**Seminar Notes: A Small Binder on a DNA Specificity Domain**

Our target is a bacterial type I restriction-modification DNA specificity domain-containing protein, from the family that tells these enzymes which DNA sequence to recognise. The structures and outcomes here are all computed, not measured: each shift in binding is a structure prediction model's score of that variant's interface.

Target sequence: MSKNDKNTPIIRFKGFSDAWEQKKVAQKTKIYNGLVYSLDEINKNGIRVLRSSNIVNGKFKKFANDIFVKKNYFNVEKVEDGDILITSANGSSNLVGKHCIIYNIENENMVHGGFMLLMKSNFPHFMNSYLDSQWYKKFINSNVMGGNGAIGNLKKIDLENYYTFFTSTSEENKINEYYKYFDNLISLHQRK

The starting design is a 63-residue minibinder.

Starting design: MRVIVTDQQDDNGDRALLADVYDDDSDDPTRYPIRIPEDADEEEVRLKARRYLGRAYDITIVR

Predicted structure:
Amino acid sequence: MSKNDKNTPIIRFKGFSDAWEQKKVAQKTKIYNGLVYSLDEINKNGIRVLRSSNIVNGKFKKFANDIFVKKNYFNVEKVEDGDILITSANGSSNLVGKHCIIYNIENENMVHGGFMLLMKSNFPHFMNSYLDSQWYKKFINSNVMGGNGAIGNLKKIDLENYYTFFTSTSEENKINEYYKYFDNLISLHQRK
Amino acid sequence: MRVIVTDQQDDNGDRALLADVYDDDSDDPTRYPIRIPEDADEEEVRLKARRYLGRAYDITIVR
């Protein structure tokens, strides 16, 4: 390991000098497996089921040809604004681990699908940007290589148990607001 | 330890199984995606799941 042992974050705000601490991802987030359903439950009058195709260039997008499922009971977490959608399994292994923040659900009930993970964080802009970091790329490289004939797979438990560096709630909040502001600036440069 | 296998279709429309493996004391499974031929019957699904998981468990197949 280089002398830059990665316990110091790339961005520090004035007044924050403490070293980052190694913690499991599950200590800072909650991660959920998605809905499994049968083909006869597909129904346009049901609830949208988010899939890898709903992550486009790091952004959440809804499509008319999305899958909708009608069931009497959904035993999965309901999608909320600020949730992070992650591709956990895909026939194209290079798509495993792609992610986005879900925003602008406009009170639509949605769930994520069985080949996806949903991550909830108190600081979603921080956490989503942190998934662009080298630790996540290394995690994907080390953990997604499936067995013989396997679909590329990022397992919930492997991500939950992975150690990486986190800082104080106060500093994570500042970082979160920084990335939220930066995202808003990009949005203002786009025409409607 | 129990295994619930659900027959699924991935984003590309290709058949894949999702095998949820539950430890005896947990409601939080480890999920394994498994490629399966389009014409595989229930016996082939059970065999493929057992071979992938490396154990002979009671497997429940859910449509």

It sits over several target loops and nearby helix ends. On the first strand, binder Thr6 and Gln8 rest on target Val36, and Gln8's side chain hydrogen-bonds to the backbone of Tyr37. Binder Asp11 pairs with target Arg51, and Asp28 with Lys156. Binder Leu18 fills a greasy patch made by Val36, Gly114 and Phe115. On the third strand, Arg31 lies against Asn33, while Pro33 and Arg35 lean toward Ile151. This is our first running best.

1. The first variant is D11E/R31A. In the running best, Asp11 forms a salt bridge with target Arg51, and its side chain hydrogen-bonds to the backbone of Ser52 and Ser53. Arg31 reaches the backbone of Gly34 and Gly114. The result is a large predicted loss, so the running best stays. The model finds no placement it trusts, so new contacts can't be read. Alanine cannot make arginine's side-chain hydrogen bonds, which may contribute, but glutamate's longer side chain changed at the same time.

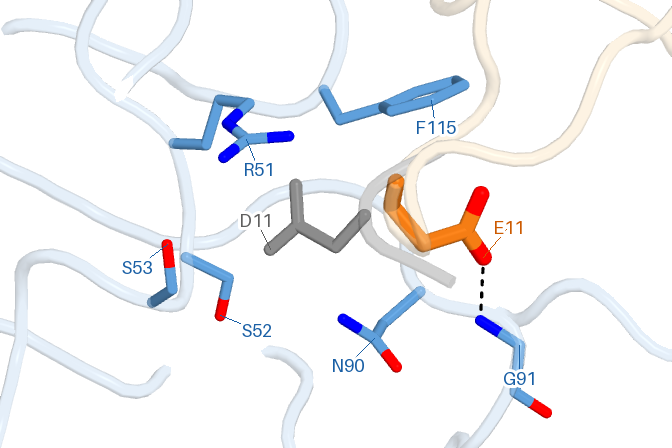
D11E in close-up, with the old side chain in gray, the new one in orange and target residues Arg51, Ser52, Ser53, Asn90, Gly91 and Phe115 in blue. Each close-up shows one of several predicted models, with close polar atoms joined by dashes; only those that persist from model to model count as bonds in the text.

2. Next comes D14N/P33V. Asp14 has no steady partner on the target, while Pro33 touches Ala89, Ile151 and Asn153. We see a predicted loss, and the running best is kept. Yet Val33 holds all three contacts and adds Phe115, and Arg31's backbone gains a hydrogen bond to Asn153. Gln8 does let go of Val36. The contacts don't settle which substitution costs more.

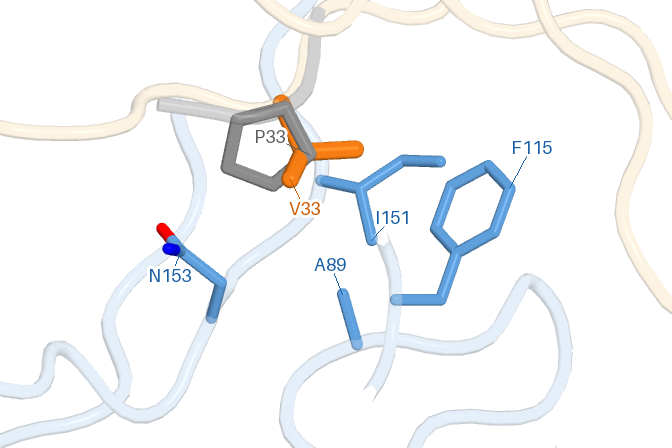
P33V in close-up, with target residues Ala89, Phe115, Ile151 and Asn153.

3. L18N/R31H changes two residues that both touch the target. Leu18 sits on Val36, Gly114 and Phe115; Arg31 lies against Asn33 and holds the backbone of Gly34 and Gly114. The model predicts a large loss, and we return to the running best. No reliable placement emerges. A polar asparagine is probably a poor match for the greasy patch under Leu18, though the histidine may matter just as much.

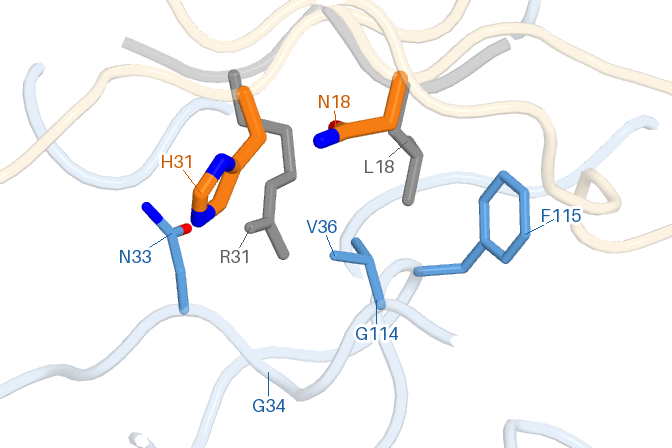
R31H and L18N laid onto the earlier design's pose, with target residues Asn33, Gly34, Val36, Gly114 and Phe115.

4. Now four substitutions at once: Q8F/L18Q/Y32H/R35K. Gln8 touches Val36 and Phe115 and hydrogen-bonds to the backbone of Tyr37. Leu18 covers its greasy patch, Tyr32 lies on Lys155, and Arg35 on Ile151. Again the predicted loss is large, and the variant is dropped. The new contacts can't be trusted. One plausible factor is that phenylalanine cannot replace the hydrogen bond from Gln8's side chain, but four changes together give no clean answer.

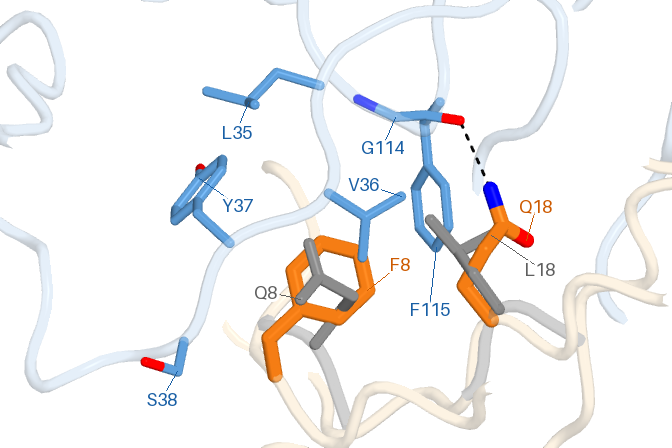
Q8F and L18Q in close-up, with target residues Leu35, Val36, Tyr37, Ser38, Gly114 and Phe115.

5. P29T/T30F/R31Y/R63L works mostly along the edge of the third strand. Pro29 only grazes Asn33, Thr30 rests on Lys155, Arg31 makes its usual backbone hydrogen bonds, and Arg63 brushes Ser38 and Asp40. This variant takes a large predicted loss, leaving the running best unchanged. With no dependable placement, we can only infer. Tyrosine lacks arginine's positive charge and may not replace its hydrogen bonds, but the other three substitutions remain possible causes.

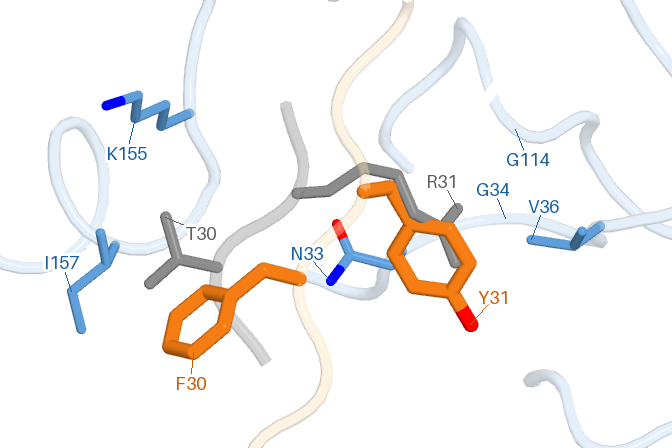
R31Y and T30F in close-up, with target residues Asn33, Gly34, Val36, Gly114, Lys155 and Ile157.

6. N12D/R35W puts a large aromatic ring at position 35. Asn12 has no steady contact beforehand, and Arg35 lies on Ile151. What comes back is a large predicted loss, so the running best holds. Trp35 still touches only Ile151, Asp12 just grazes Ser92, and Leu18 loses Val36. Pro33 does pick up Phe115, and Arg63's backbone gains a hydrogen bond to Ser38. Those contacts don't fully account for so large a drop.

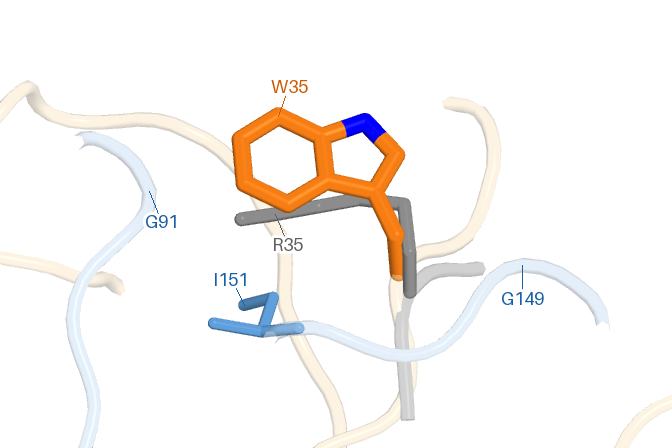
R35W in close-up, with target residues Gly91, Gly149 and Ile151.

7. D11R/D28Y removes two negative charges. Asp11 pairs with target Arg51; Asp28 pairs with Lys156, although it also sits near the like-charged Glu160. The predicted loss is large, and neither substitution is carried forward. The model offers no trusted placement. The likely reason is charge: arginine at position 11 would face another arginine, and tyrosine cannot form a salt bridge with Lys156. The two effects can't be separated here.

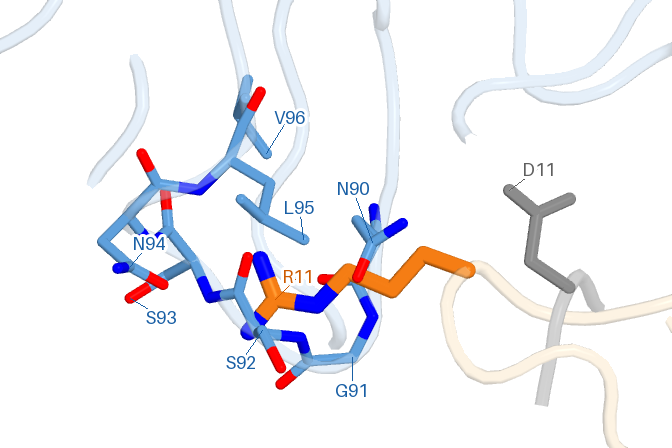
D11R laid onto the earlier design's pose, with target residues Asn90, Gly91, Ser92, Ser93, Asn94, Leu95 and Val96.

8. N12D/L18I/P33V/Y52A mixes familiar positions with a new one. Asn12 has no steady partner, Leu18 and Pro33 hold their usual neighbours, and Tyr52 grazes Ala150. This time there is essentially no predicted change, and the running best remains. Ile18 keeps all of leucine's contacts, as one might expect from a greasy side chain of the same size. Val33 trades Ile151 for Phe115, and its backbone hydrogen-bonds to Asn153. Ala52 rests on Ala150.

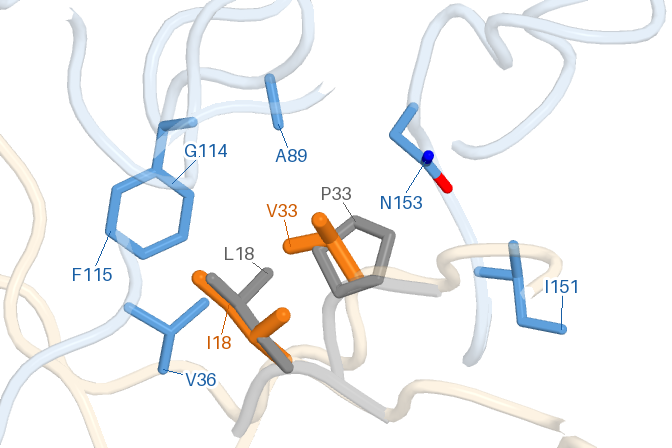
P33V and L18I in close-up, with target residues Val36, Ala89, Gly114, Phe115, Ile151 and Asn153.

9. N12D/I36V is a quieter pair, since neither Asn12 nor Ile36 has a steady target contact. The prediction barely moves, and the running best stays in place. Asp12 lightly touches Asn90 and Ser92, while Val36 of the binder still touches nothing steadily. Both changes are small in size, and neither disturbs a main contact, which fits the flat result.

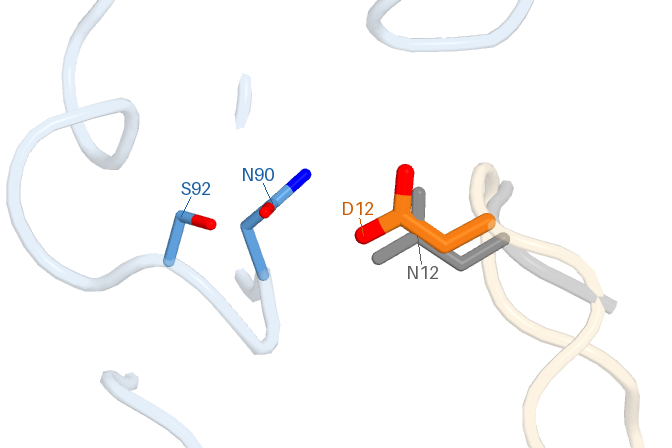
N12D in close-up, with target residues Asn90 and Ser92.

10. P33V/R35W joins two substitutions we have met separately. Pro33 touches Ala89, Ile151 and Asn153, and Arg35 lies on Ile151. Here we have a predicted gain, and this variant becomes the running best. Trp35 now lies across Ala89, Asn90, Gly91 and Phe115, and Val33's backbone hydrogen-bonds to Asn153. Asp10's side chain gains the backbone of Gly91; Asp11 gains a hydrogen bond to Ser53 but loses its salt bridge with Arg51. Tryptophan's broad aromatic surface probably helps, though only the pair has been shown to gain.

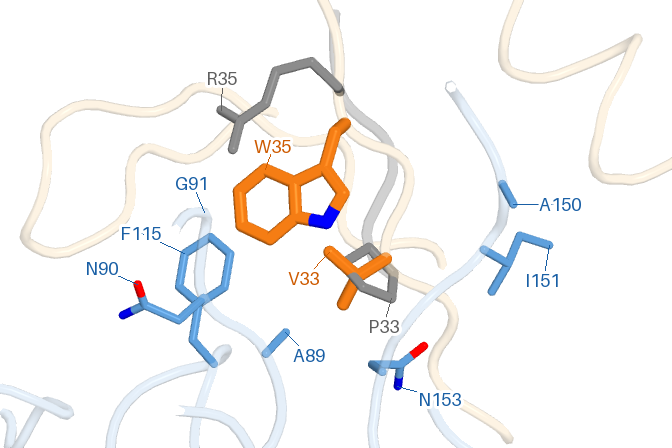
P33V and R35W in close-up, with target residues Ala89, Asn90, Gly91, Phe115, Ala150, Ile151 and Asn153.

11. D10S/D11S/D28S/R31K builds on that new running best. Asp10 and Asp11 hydrogen-bond to the target's backbone, at Gly91 and at Ser52 and Ser53. Asp28 pairs with Lys156, and Arg31 holds Gly34 and Gly114. A large predicted loss follows, and the running best survives. The placement is no longer trustworthy. Serine is neutral, so the Asp28 salt bridge cannot form, but lysine at 31 and the other serines may also be to blame.

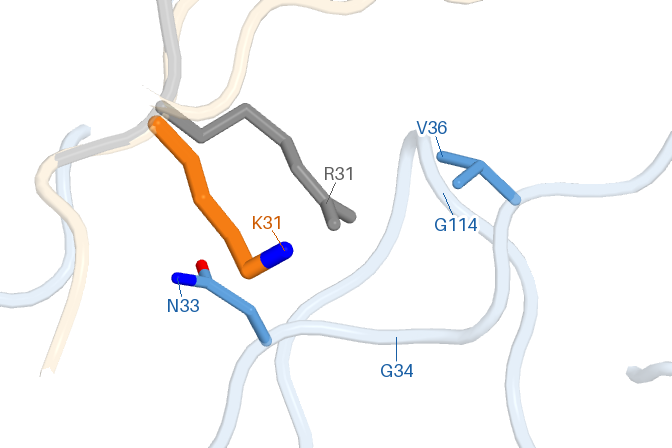
R31K laid onto the earlier design's pose, with target residues Asn33, Gly34, Val36 and Gly114.

12. Q9Y/L18I tests one light contact and one central one. Gln9 merely brushes Phe115, while Leu18 covers Val36, Gly114 and Phe115. Predicted binding is about level, so the running best is not replaced. Tyr9 brushes Phe115 just as lightly, and Ile18 keeps every leucine contact. Arg31 drops its hydrogen bond to the backbone of Gly114, with no clear cost overall.

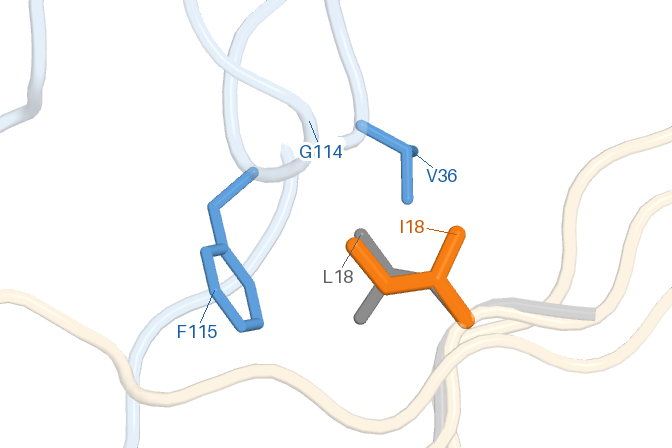
L18I in close-up, with target residues Val36, Gly114 and Phe115.

13. N12V/D28W/P29N/Y52I touches four places. Asn12 now hydrogen-bonds to Asn90 and Ser92, Asp28 pairs with Lys156, Pro29's backbone hydrogen-bonds to Asn33, and Tyr52 rests on Ile151. The outcome is a predicted loss, and the running best stands. Val12 only grazes its neighbours, Trp28 moves onto Ile157, Asn29 merely touches Asn33, and Ile52 keeps Ile151. Losing polar and charged partners is a reasonable explanation, but no single substitution can be blamed.

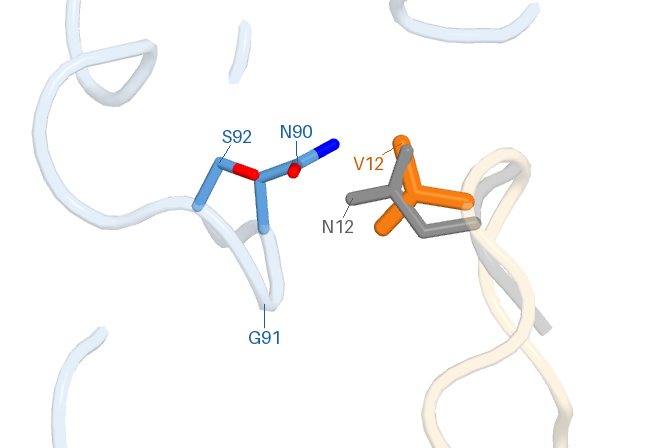
N12V in close-up, with target residues Asn90, Gly91 and Ser92.

14. D25G/Y32F/I59L/V62I lies mostly away from the target. Only Tyr32 has steady contacts, with Ile151 and Lys155. The model predicts a gain, and this variant takes over as the running best. Phe32 keeps Lys155 but gives up Ile151, and Ile62 lightly touches Ser38; Gly25 and Leu59 touch nothing steadily. The contacts do not explain the improvement, so credit stays with the group.

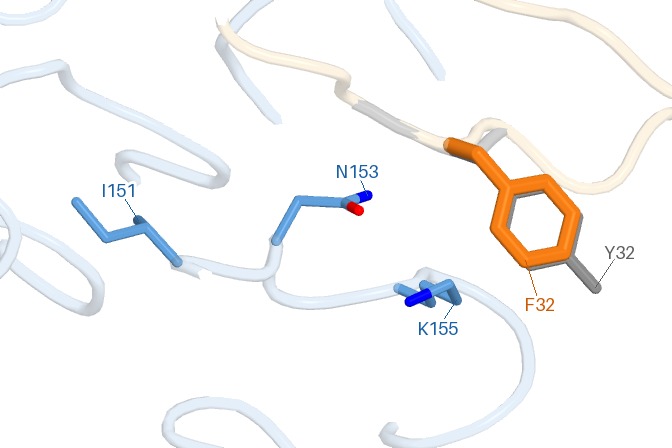
Y32F in close-up, with target residues Ile151, Asn153 and Lys155.

15. D7A/D14N removes two more negative charges. Asp7 has no steady contact, while Asp14 now rests on Gly91. There is a predicted loss, and the running best is retained. Ala7 grazes Tyr37 and Asn14 still rests on Gly91, but Asn12 loses its hydrogen bond to Asn90 and Leu18 loses Val36. Those lost contacts fit the decline, without showing which substitution causes it.

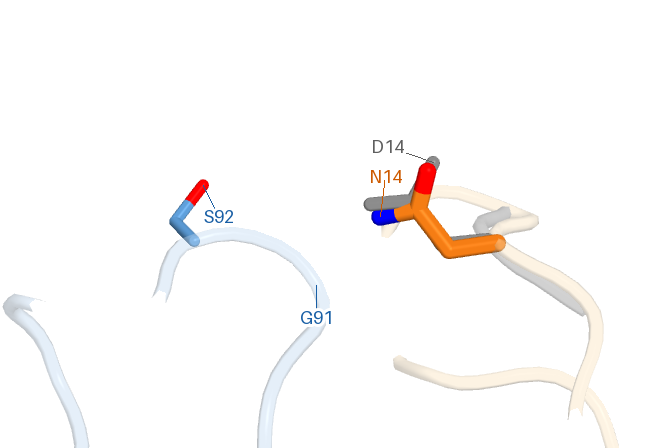
D14N in close-up, with target residues Gly91 and Ser92.

The overall best is therefore the D25G/Y32F/I59L/V62I variant, which also carries P33V/R35W. It shows a predicted gain over the starting design.

Final design: MRVIVTDQQDDNGDRALLADVYDDGSDDPTRFVIWIPEDADEEEVRLKARRYLGRAYDLTIIR

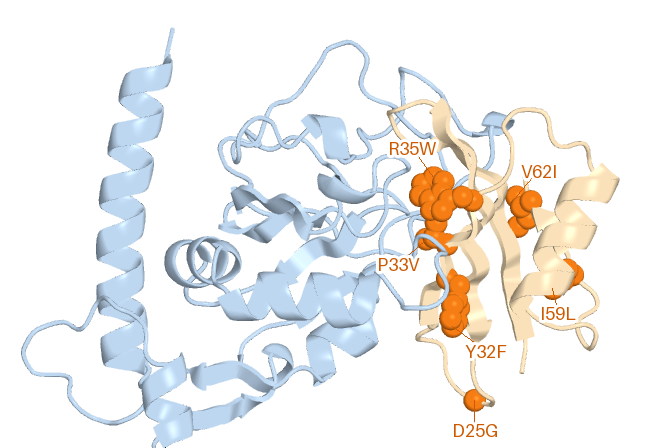
The whole final complex, with the target in pale blue, the binder in pale orange and the side chains that differ from the start shown as orange spheres.

So what does this target seem to want? The predictions favor a greasy side chain at binder position 18, against Val36, Gly114 and Phe115: isoleucine is tolerated in place of leucine, while both variants with polar replacements fall sharply. They favor arginine at 31, where alanine, histidine, tyrosine and lysine all appear in large losses, though always with other changes. They also favor aspartate at 11, near Arg51, Ser52 and Ser53, and at 28, beside Lys156; every variant replacing either one loses, again in company.

Tryptophan at 35 looks useful beside valine at 33, where it spreads over Ala89, Asn90, Gly91 and Phe115. Without that valine, it came with a large loss. Valine at 33 gives mixed results, so its value seems to depend on its partners. Position 12 accepts aspartate in two neutral variants, while a greasy valine there came with a loss. Phenylalanine at 32 is compatible with a gain, but isn't proven to cause it.

What to avoid, on these predictions, is placing polar groups in the Leu18 patch, stripping the acidic side chains that face the target's basic residues, or replacing Arg31. Asparagine at 14 also deserves caution, having appeared in two losing pairs. Whether any of these designs truly binds remains unknown.